The target is an OmpR/PhoB-type domain-containing protein from Enterococcus, possibly a single domain of it. The binder covers a surface made of helices and loops, where exposed aromatic and aliphatic side chains sit among acidic and basic ones. No binding has been measured here: every structure and every effect described is a computed prediction.

Target sequence: MTKVLIITKNLLAEQDLQAVLQRSNAEVYCSYDLMLDAQHFPQVISYFSVVIFSDTISTLEVSKYYSTFKQNGLFILRKGNPEHLKQTELSYLFDEIDDWIDPVTSNLGIIEKIAKLTSKQSIYPSSEKRTNSKIDINSETFFFSLSSNEKKLLYHLYQFQKDGAILSREKLCSLLWETQVTKSNLCQLSNLTNRIRKKLSTYNFPEGELITSWNKGYFLGDLLFNEVKNYLD

Starting binder, 75 residues: SKKARRRRVKRKLRKLLRELNAHNDSDSLSEQRSVARSALRFLRRNADEDDEEIDELIEQIREALRKIFKAQMRQ

In silico complex, binder last:
């Protein structure tokens, strides 16, 4: 039985979605406070396999809170239109959210999306969860967590660095966006590298694996370089 | 029992490996992402048995994941 958490500020707004899911034999729980409580006590969400961020939750709030759910193995659905992300600094969420429920998604479509995501569920039910897995899949999880631009950034750094070159900020910007370097592109580059550093920390890479050289640009630490090599070569 | 759990884990790992291999030549980046995330979720929550065949299956899955990532980078 699929266990679904709906994060919402308006419980009544979710009645139709809840009914659709319950007809498909899902356990459904609606909450706002579990989004906040999970940040300090992640065990409170371990029962669930899927989280749906309602359209009563702003995209900024999703960006702030989604990672805890992803780290705890929940599939993330967003109620809303992904087209609204395309020209914002939050466009990276398109790669972080597993699927979308937009206004044209039928009731059957919602059920099919959840069934597809959960068809490979745990042999151990969440309520009988053993201790955390003993295998280390942090590297794999890191690489599959990357957005398109984050992948391109690591690709270019690796390609130049393996030939003994360090990419300047300006050259890296021109490779990523294929335009003249602007203050906006440099700001976007800084945001991009900060997101990669946060993901490196989340997946237990040592500090200092994405290195900023003030005079020369960016380069990869030895561990990250070797991991990127395994995924590109 | 542990023996029964190991058999279920092995069966699921073999299924995941087949699905990953079927999608490494796929034109659909969405399907590749979906299969990879499902495999990573299963490994995170379930693959903790001390068994030689399980370890080998996990390593094959890691290699299949690398192939899918390489295919996504070709876009």
């Amino acid at each position: 039985m699929t266990k679904v958490l709906i994060i919402t500020k308006n419980l009544l707004a979710e009645q139709d979605l809840q009914a659709v899911l319950q007809r498909s034999n899902a356990e459904v729980y609606c909450s706002y406070d579990l989004m906040l409580d999970a940040q300090h006590f992640p065990q409170v969400i371990s029962y669930f396999s899927v989280v749906i961020f309602s359209d009563t939750i702003s995209t900024l709030e999703v960006s702030k809170y989604y990672s805890t759910f992803k780290q705890n193995g929940l599939f993330i659905l967003r109620k809303g239109n992904p087209e609204h992300l395309k020209q914002t600094e939050l466009s990276y969420l398109f790669d972080e959210i597993d699927d979308w429920i937009d206004p044209v998604t039928s009731n059957l479509g919602i059920i099919e999306k959840i069934a597809k995501l959960t068809s490979k569920q745990s042999i151990y039910p969440s309520s009988e969860k053993r201790t955390n897995s003993k295998i280390d899949i942090n590297s794999e999880t890191f690489f599959f967590s990357l957005s398109s631009n984050e992948k391109k950034l690591l690709y270019h750094l690796y390609q130049f660095q393996k030939d003994g070159a360090i990419l300047s900020r300006e050259k890296l910007c021109s490779l990523l966006w294929e335009t003249q370097v602007t203050k906006s592109n440099l700001c976007q580059l800084s945001n991009l590298t900060n997101r990669i550093r946060k993901k490196l920390s989340t997946y237990n890479f040592p500090e200092g694996e994405l290195i900023t050289s003030w005079n020369k640009g960016y380069f990869l630490g030895d561990l990250l370089f070797n991991e990127v090599k395994n995924y590109l070569d | 029992s542990k023996k029964a759990r190991r058999r279920r884990v092995k069966r699921k790992l073999r299924k995941l490996l087949r699905e990953l291999n079927a999608h490494n030549d796929s034109d659909s980046l969405s399907e590749q992402r979906s299969v990879a995330r499902s495999a990573l979720r299963f490994l995170r929550r379930n693959a903790d048995e001390d068994d030689e065949e399980i370890d080998e299956l996990i390593e094959q899955i890691r290699e299949a994941l690398r192939k899918i990532f390489k295919a996504q980078m070709r876009q």

In the starting model, three binder helices share the work. On helix 1, R5 and R8 lie against target Y124 and I123. On helix 2, A36 and L40 pack on F144, L43 meets I135 and I137, and R37 pairs with D98. On helix 3, F69 sits among F143, F144, K151, Y231 and L232, while R62 pairs with E140. The loop after helix 2 adds polar contacts through N46, D48 and E49. Each round below tests mutations on the working design, meaning the best design so far.

## Round 1: A36M and A47F

For the binder in complex with the target, the A36M and A47F variant is predicted to be a strongly affinity-reducing change, so the working design stays as it is. A36, on helix 2, packs on target F144; A47, in the following loop, only grazes S133 and I135. The model finds no reliable pose for the variant. Both new side chains are much larger than alanine, and crowding is a possible reason.

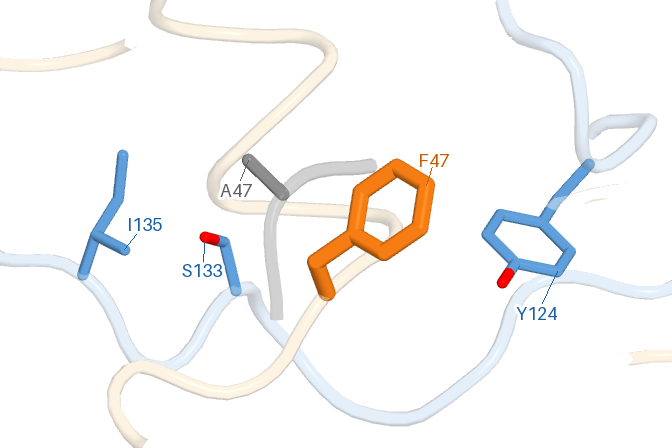
Binder mutation A47F (old side chain gray, new one orange), laid onto the earlier pose near target residues Y124, S133 and I135 in blue. In every panel, a dashed line is a polar contact in that particular model; the text counts only contacts that most of the models share.

## Round 2: R5K and A36L

Incorporating R5K and A36L is predicted to reduce affinity greatly, and the working design is kept. R5, on helix 1, packs on Y124 with the like-charged R130 nearby; A36 again faces F144. No trustworthy pose emerges. R5K preserves the positive charge, whereas A36L adds bulk at a position where a larger side chain has already coincided with a loss. Crowding there may contribute, but the pair cannot be separated.

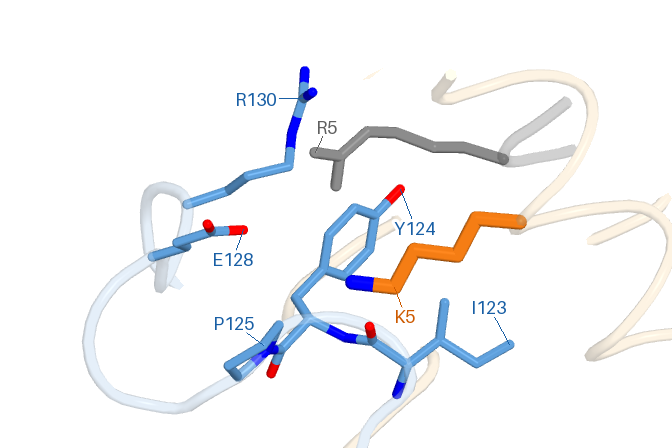
Binder mutation R5K, laid onto the earlier pose, with target residues I123, Y124, P125, E128 and R130.

## Round 3: L16I and Q75T

The substitution set L16I and Q75T is predicted to underperform the working design, which carries on unchanged. Neither L16, on helix 1, nor Q75, at the chain's end, has a steady target contact before or after the swap. The visible losses lie elsewhere: F42 leaves I123, and N46 and E49 lose their contacts with Y124. The contacts do not show how the mutations cause this.

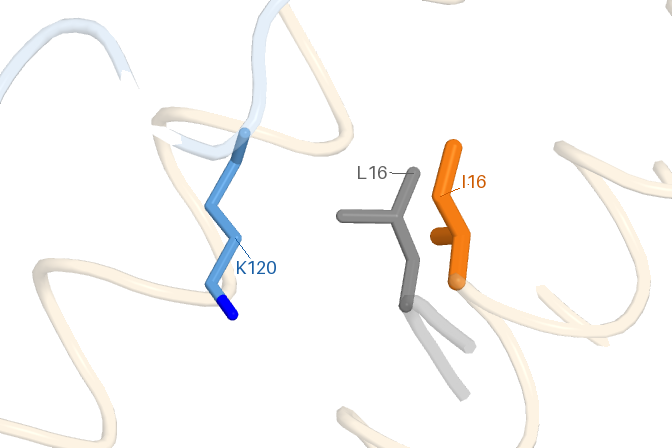
Binder mutation L16I, with target residue K120.

## Round 4: R37M and D48V

The predicted binding outcome for R37M and D48V, with the working design as the point of comparison, is a large loss; neither mutation is retained. R37, on helix 2, forms a salt bridge with D98 and hydrogen-bonds to the backbone of D95. D48, in the loop, forms a salt bridge with R130 and packs on K134. The variant has no dependable pose. Methionine and valine are uncharged and cannot replace those salt bridges, a likely part of the cost.

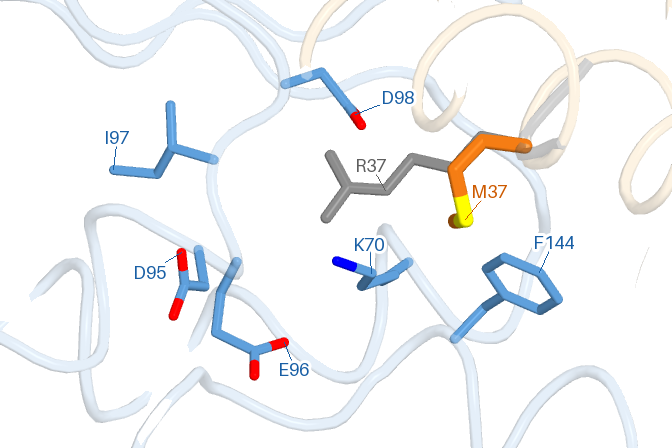
Binder mutation R37M, laid onto the earlier pose, with target residues K70, D95, E96, I97, D98 and F144.

## Round 5: R44N and D48E

Following R44N and D48E, the complex with the target is predicted to be much less stable, and the working design stands. R44, on helix 2, has only marginal contacts, spread over K70, Q71, G73, S133, I137 and T141. D48 still bridges to R130. The model again gives no dependable pose. D48E keeps the negative charge, while R44N swaps a long charged side chain for a short neutral one; that loss of reach may matter, though the contacts do not settle it.

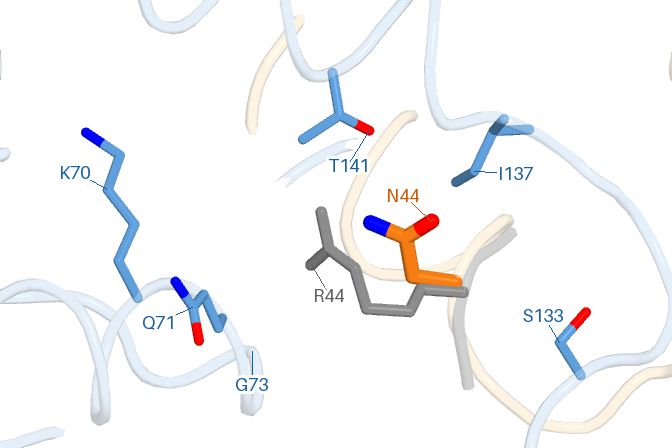
Binder mutation R44N, laid onto the earlier pose, with target residues K70, Q71, G73, S133, I137 and T141.

## Round 6: D48Y and F69I

For the binder in complex with the target, the D48Y and F69I variant is predicted to be an affinity-enhancing change, and it becomes the working design. Y48 gives up the contacts with R130 and K134 and packs on I135 instead. On helix 3, I69 leaves K151 and L232 but keeps F143, F144 and Y231 and adds E140. Y48's aromatic ring probably suits the greasy I135, but the gain belongs to the pair.

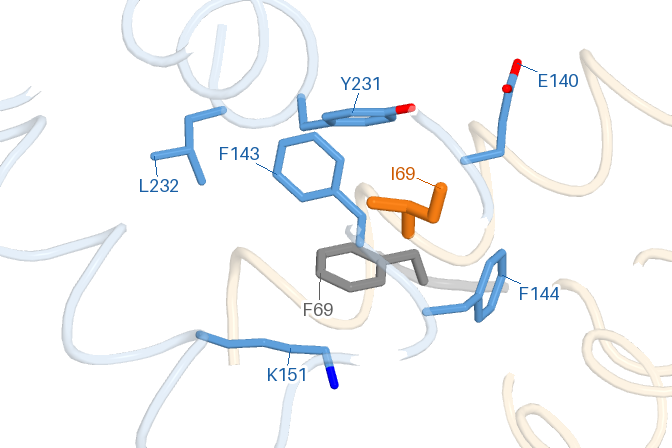
Binder mutation F69I, with target residues E140, F143, F144, K151, Y231 and L232.

## Round 7: V9F and A47K

Incorporating V9F and A47K is predicted to boost affinity, and both mutations join the working design. V9, on helix 1, merely brushes I123 and Y124, whereas F9 packs firmly on both. In the loop, A47 touches N132; K47 extends that contact to S133 and K134. R45 also gains packing on F75. The larger aromatic side chain at position 9 plausibly helps by covering more of the hydrophobic patch, though the two mutations are not tested apart.

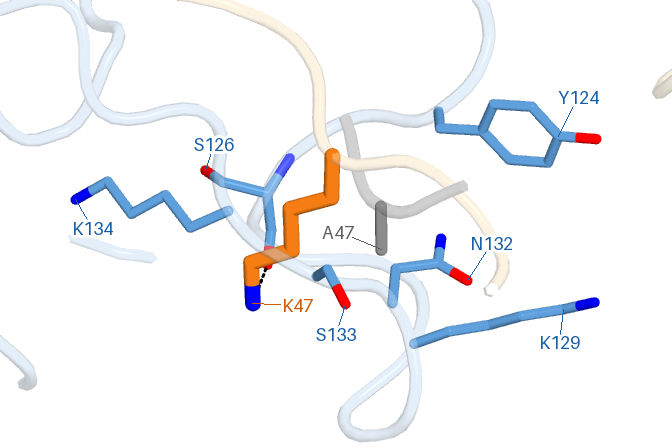
Binder mutation A47K, with target residues Y124, S126, K129, N132, S133 and K134.

## Round 8: L40V and R74F

The substitution set L40V and R74F is predicted to underperform the working design by a wide margin, so it is not adopted. L40, on helix 2, packs on E140, T141 and F144; V40 keeps only T141. At the end of helix 3, R74 hydrogen-bonds to the backbone of L232, while F74 packs on Y155 and L232. Valine's smaller side chain likely covers less of F144, and phenylalanine's cannot hydrogen-bond.

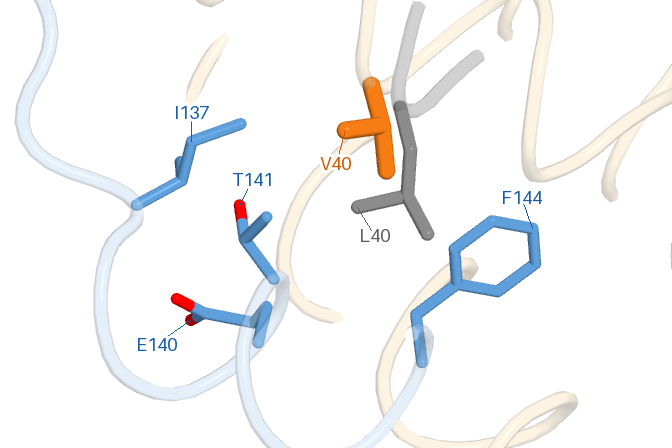
Binder mutation L40V, with target residues I137, E140, T141 and F144.

## Round 9: R44E and R74L

The predicted binding outcome for R44E and R74L, with the working design as the point of comparison, is a large loss, and neither is kept. R44 packs on I137 and T141; E44 still packs on I137 and hydrogen-bonds to T141. L74 packs on Y155 and L232 but loses the bond to the L232 backbone. The whole pose shifts, and R5 and F9 lose contacts at the far end of the interface. Leucine's inability to hydrogen-bond may contribute.

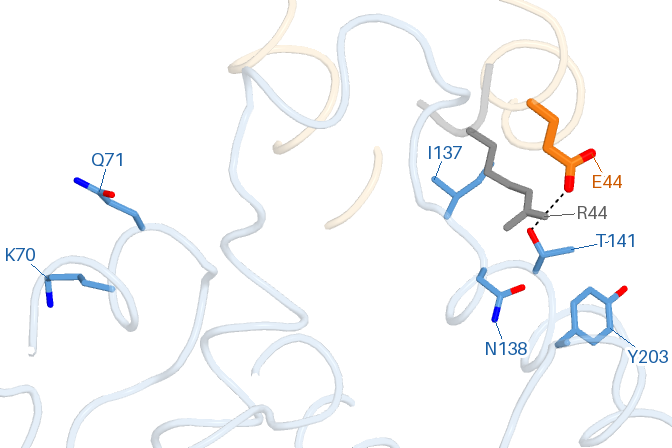
Binder mutation R44E, with target residues K70, Q71, I137, N138, T141 and Y203.

## Round 10: R62L and M73F

Following R62L and M73F, the complex with the target is predicted to be much less stable; the working design remains in place. R62, on helix 3, packs on I137 and forms a salt bridge with E140, but L62 scarcely reaches I137. F73 keeps M73's contacts with F143, K151 and L232 and adds V228 and Y231. The pose shifts, and R5 and F9 lose contacts. Losing the charge pair with E140 is a plausible cause, since position 73 gains contacts.

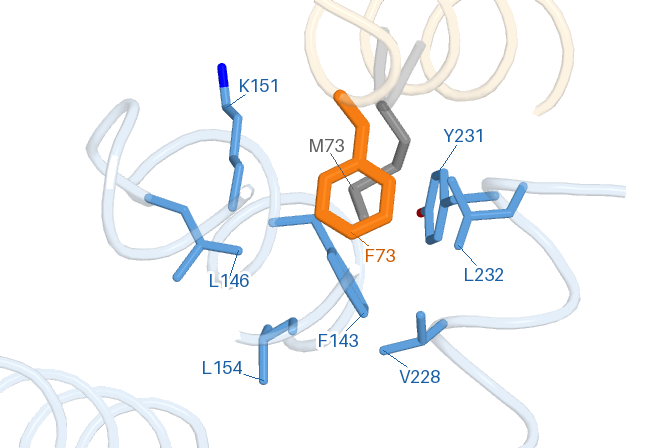
Binder mutation M73F, with target residues F143, L146, K151, L154, V228, Y231 and L232.

## Round 11: R6I and A71R

For the binder in complex with the target, the R6I and A71R variant is predicted to be a strongly affinity-reducing change, and the working design is unaltered. R6, on helix 1, hydrogen-bonds to Y124 through its own backbone; I6 has no steady contact. A71, on helix 3, touches nothing, and neither does R71. R5 also loses its salt bridge with E128. Because R6's lost bond is a backbone one, side-chain chemistry does not directly explain the drop.

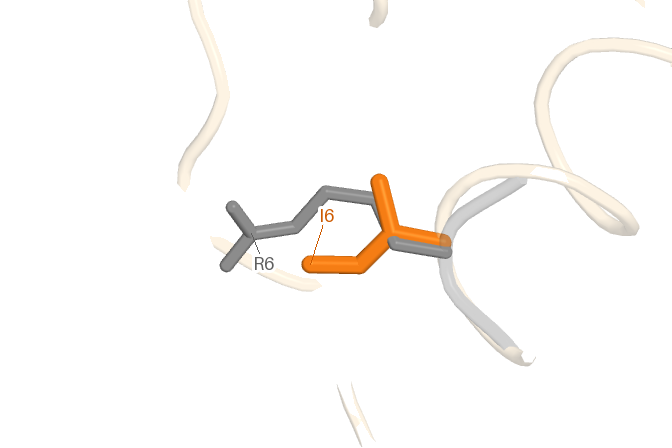
Binder mutation R6I, with the old binder laid onto the new pose and no target residue close enough to be drawn.

## Round 12: R5M and R6I

Incorporating R5M and R6I is predicted to reduce affinity greatly, so the working design is kept. R5 packs on I123 and Y124 and forms a salt bridge with E128. M5 only skims the first two, and I6 again lacks R6's backbone bond to Y124. Farther away, R33 loses its salt bridge with D95. Uncharged methionine cannot pair with E128, which probably adds to the loss.

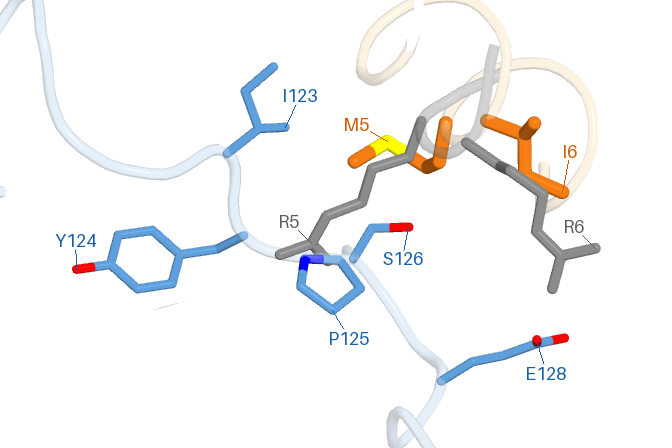
Binder mutations R5M and R6I, with target residues I123, Y124, P125, S126 and E128.

## Round 13: R33K and R44W

The substitution set R33K and R44W is predicted to fall far short of the working design, which continues unchanged. R33, on helix 2, forms a salt bridge with D95, hydrogen-bonds to the backbone of F144 and packs on that residue. R44 packs on I137 and T141. The variant yields no reliable pose. Lysine keeps the charge at position 33, but tryptophan, like N and E before it, removes the positive charge at 44, a possible common thread.

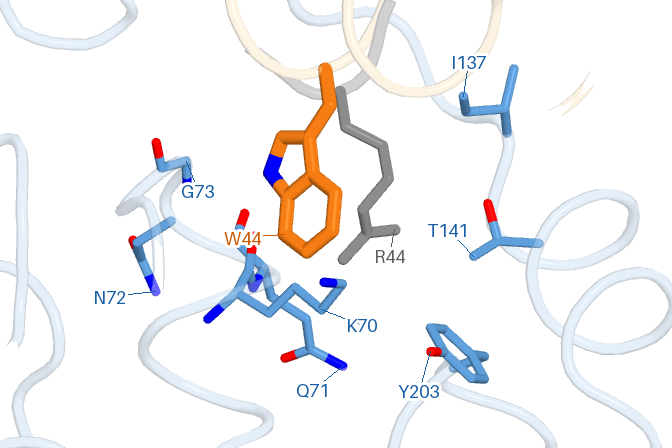
Binder mutation R44W, laid onto the earlier pose, with target residues K70, Q71, N72, G73, I137, T141 and Y203.

## Round 14: K2E and N46H

The predicted binding outcome for K2E and N46H, with the working design as the point of comparison, is a loss, and both mutations are dropped. K2, near the start of helix 1, has a faint contact with Y124 that E2 lacks. In the loop, N46 packs on S122 and hydrogen-bonds to the backbone of I123 and Y124; H46 only brushes K134 and I135. The pose shifts, taking R5 and F9 off their contacts. Histidine's different size and shape may disfavor the original bonds.

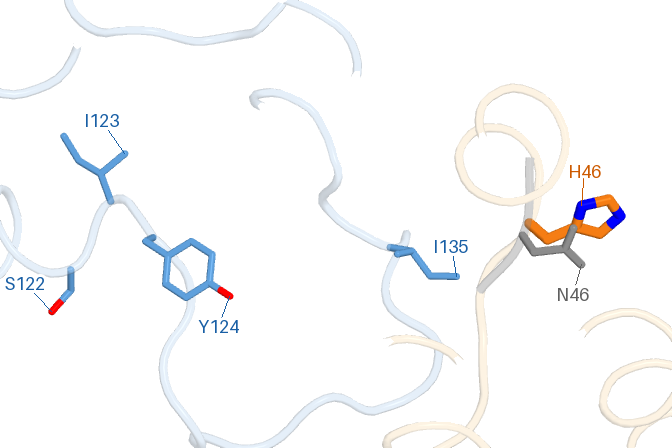
Binder mutation N46H, with target residues S122, I123, Y124 and I135.

## Round 15: N46V and E49Y

Following N46V and E49Y, the complex with the target is predicted to be about equally stable, and the working design is retained. V46 loses N46's hydrogen bonds and packs on I135. E49 barely meets N132, whereas Y49 packs on Y124, R130 and T131. Meanwhile R5 loses Y124 and E128, and R41 loses its salt bridge with D98. The new packing, partly aromatic, may offset the lost polar contacts.

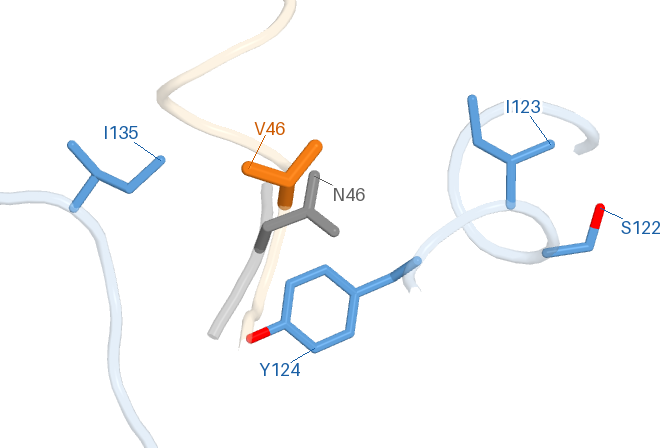
Binder mutation N46V, with target residues S122, I123, Y124 and I135.

## Round 16: F9Q and R33S

For the binder in complex with the target, the F9Q and R33S variant is predicted to be a strongly affinity-reducing change, leaving the working design as it was. F9 packs on I123 and Y124, and R33 bridges to D95 and contacts F144; Q9 and S33 have no steady contacts. The pose shifts as well. Glutamine is polar and serine is short and uncharged, so neither is likely to replace what it removes.

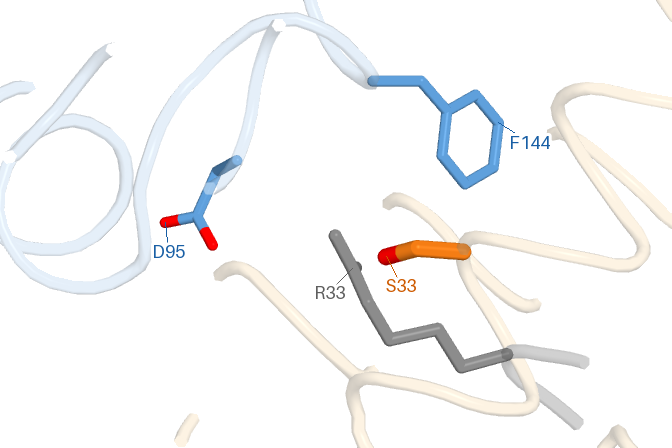
Binder mutation R33S, with target residues D95 and F144.

## The best design and what the target wants

The best design is the one reached in Round 7, combining V9F, A47K, D48Y and F69I. It is predicted to bind far better than the start, through a confidently modelled interface.

Final binder: SKKARRRRFKRKLRKLLRELNAHNDSDSLSEQRSVARSALRFLRRNKYEDDEEIDELIEQIREALRKIIKAQMRQ

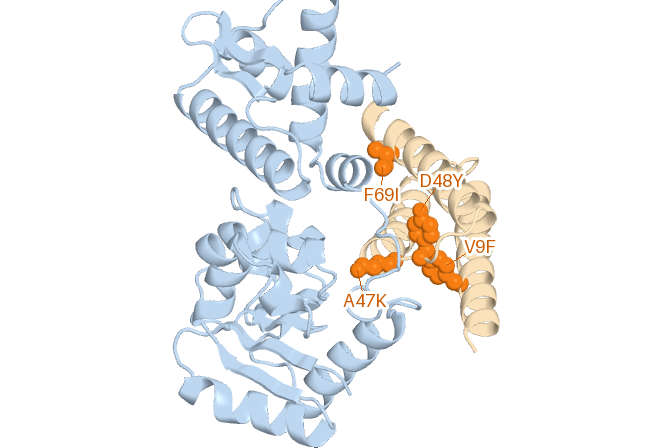
The whole final complex, with the target in pale blue, the binder in pale orange, and the side chains that differ from the start as orange spheres.

The predictions favor a binder that matches hydrophobic patches and acidic spots at once. Near I123 and Y124, they favor an aromatic side chain at position 9 and arginine at position 5, where it can also pair with E128. Around F144, they favor a small residue at 36, leucine at 40 and arginine at 33, which also reaches D95; lysine at 33 does not suffice in the one combination tried. On helix 3, isoleucine at 69 suits the F143, F144 and Y231 patch, R62 pairs with E140, and R74 bonds to the L232 backbone.

In the loop, lysine at 47 and tyrosine at 48 are favored, while position 46 seems more tolerant: valine holds level alongside E49Y. The predictions advise against enlarging A36, replacing R44, or removing the charges at R5 and R62. Nearly all these lessons come from paired mutations, so each position's own share remains uncertain.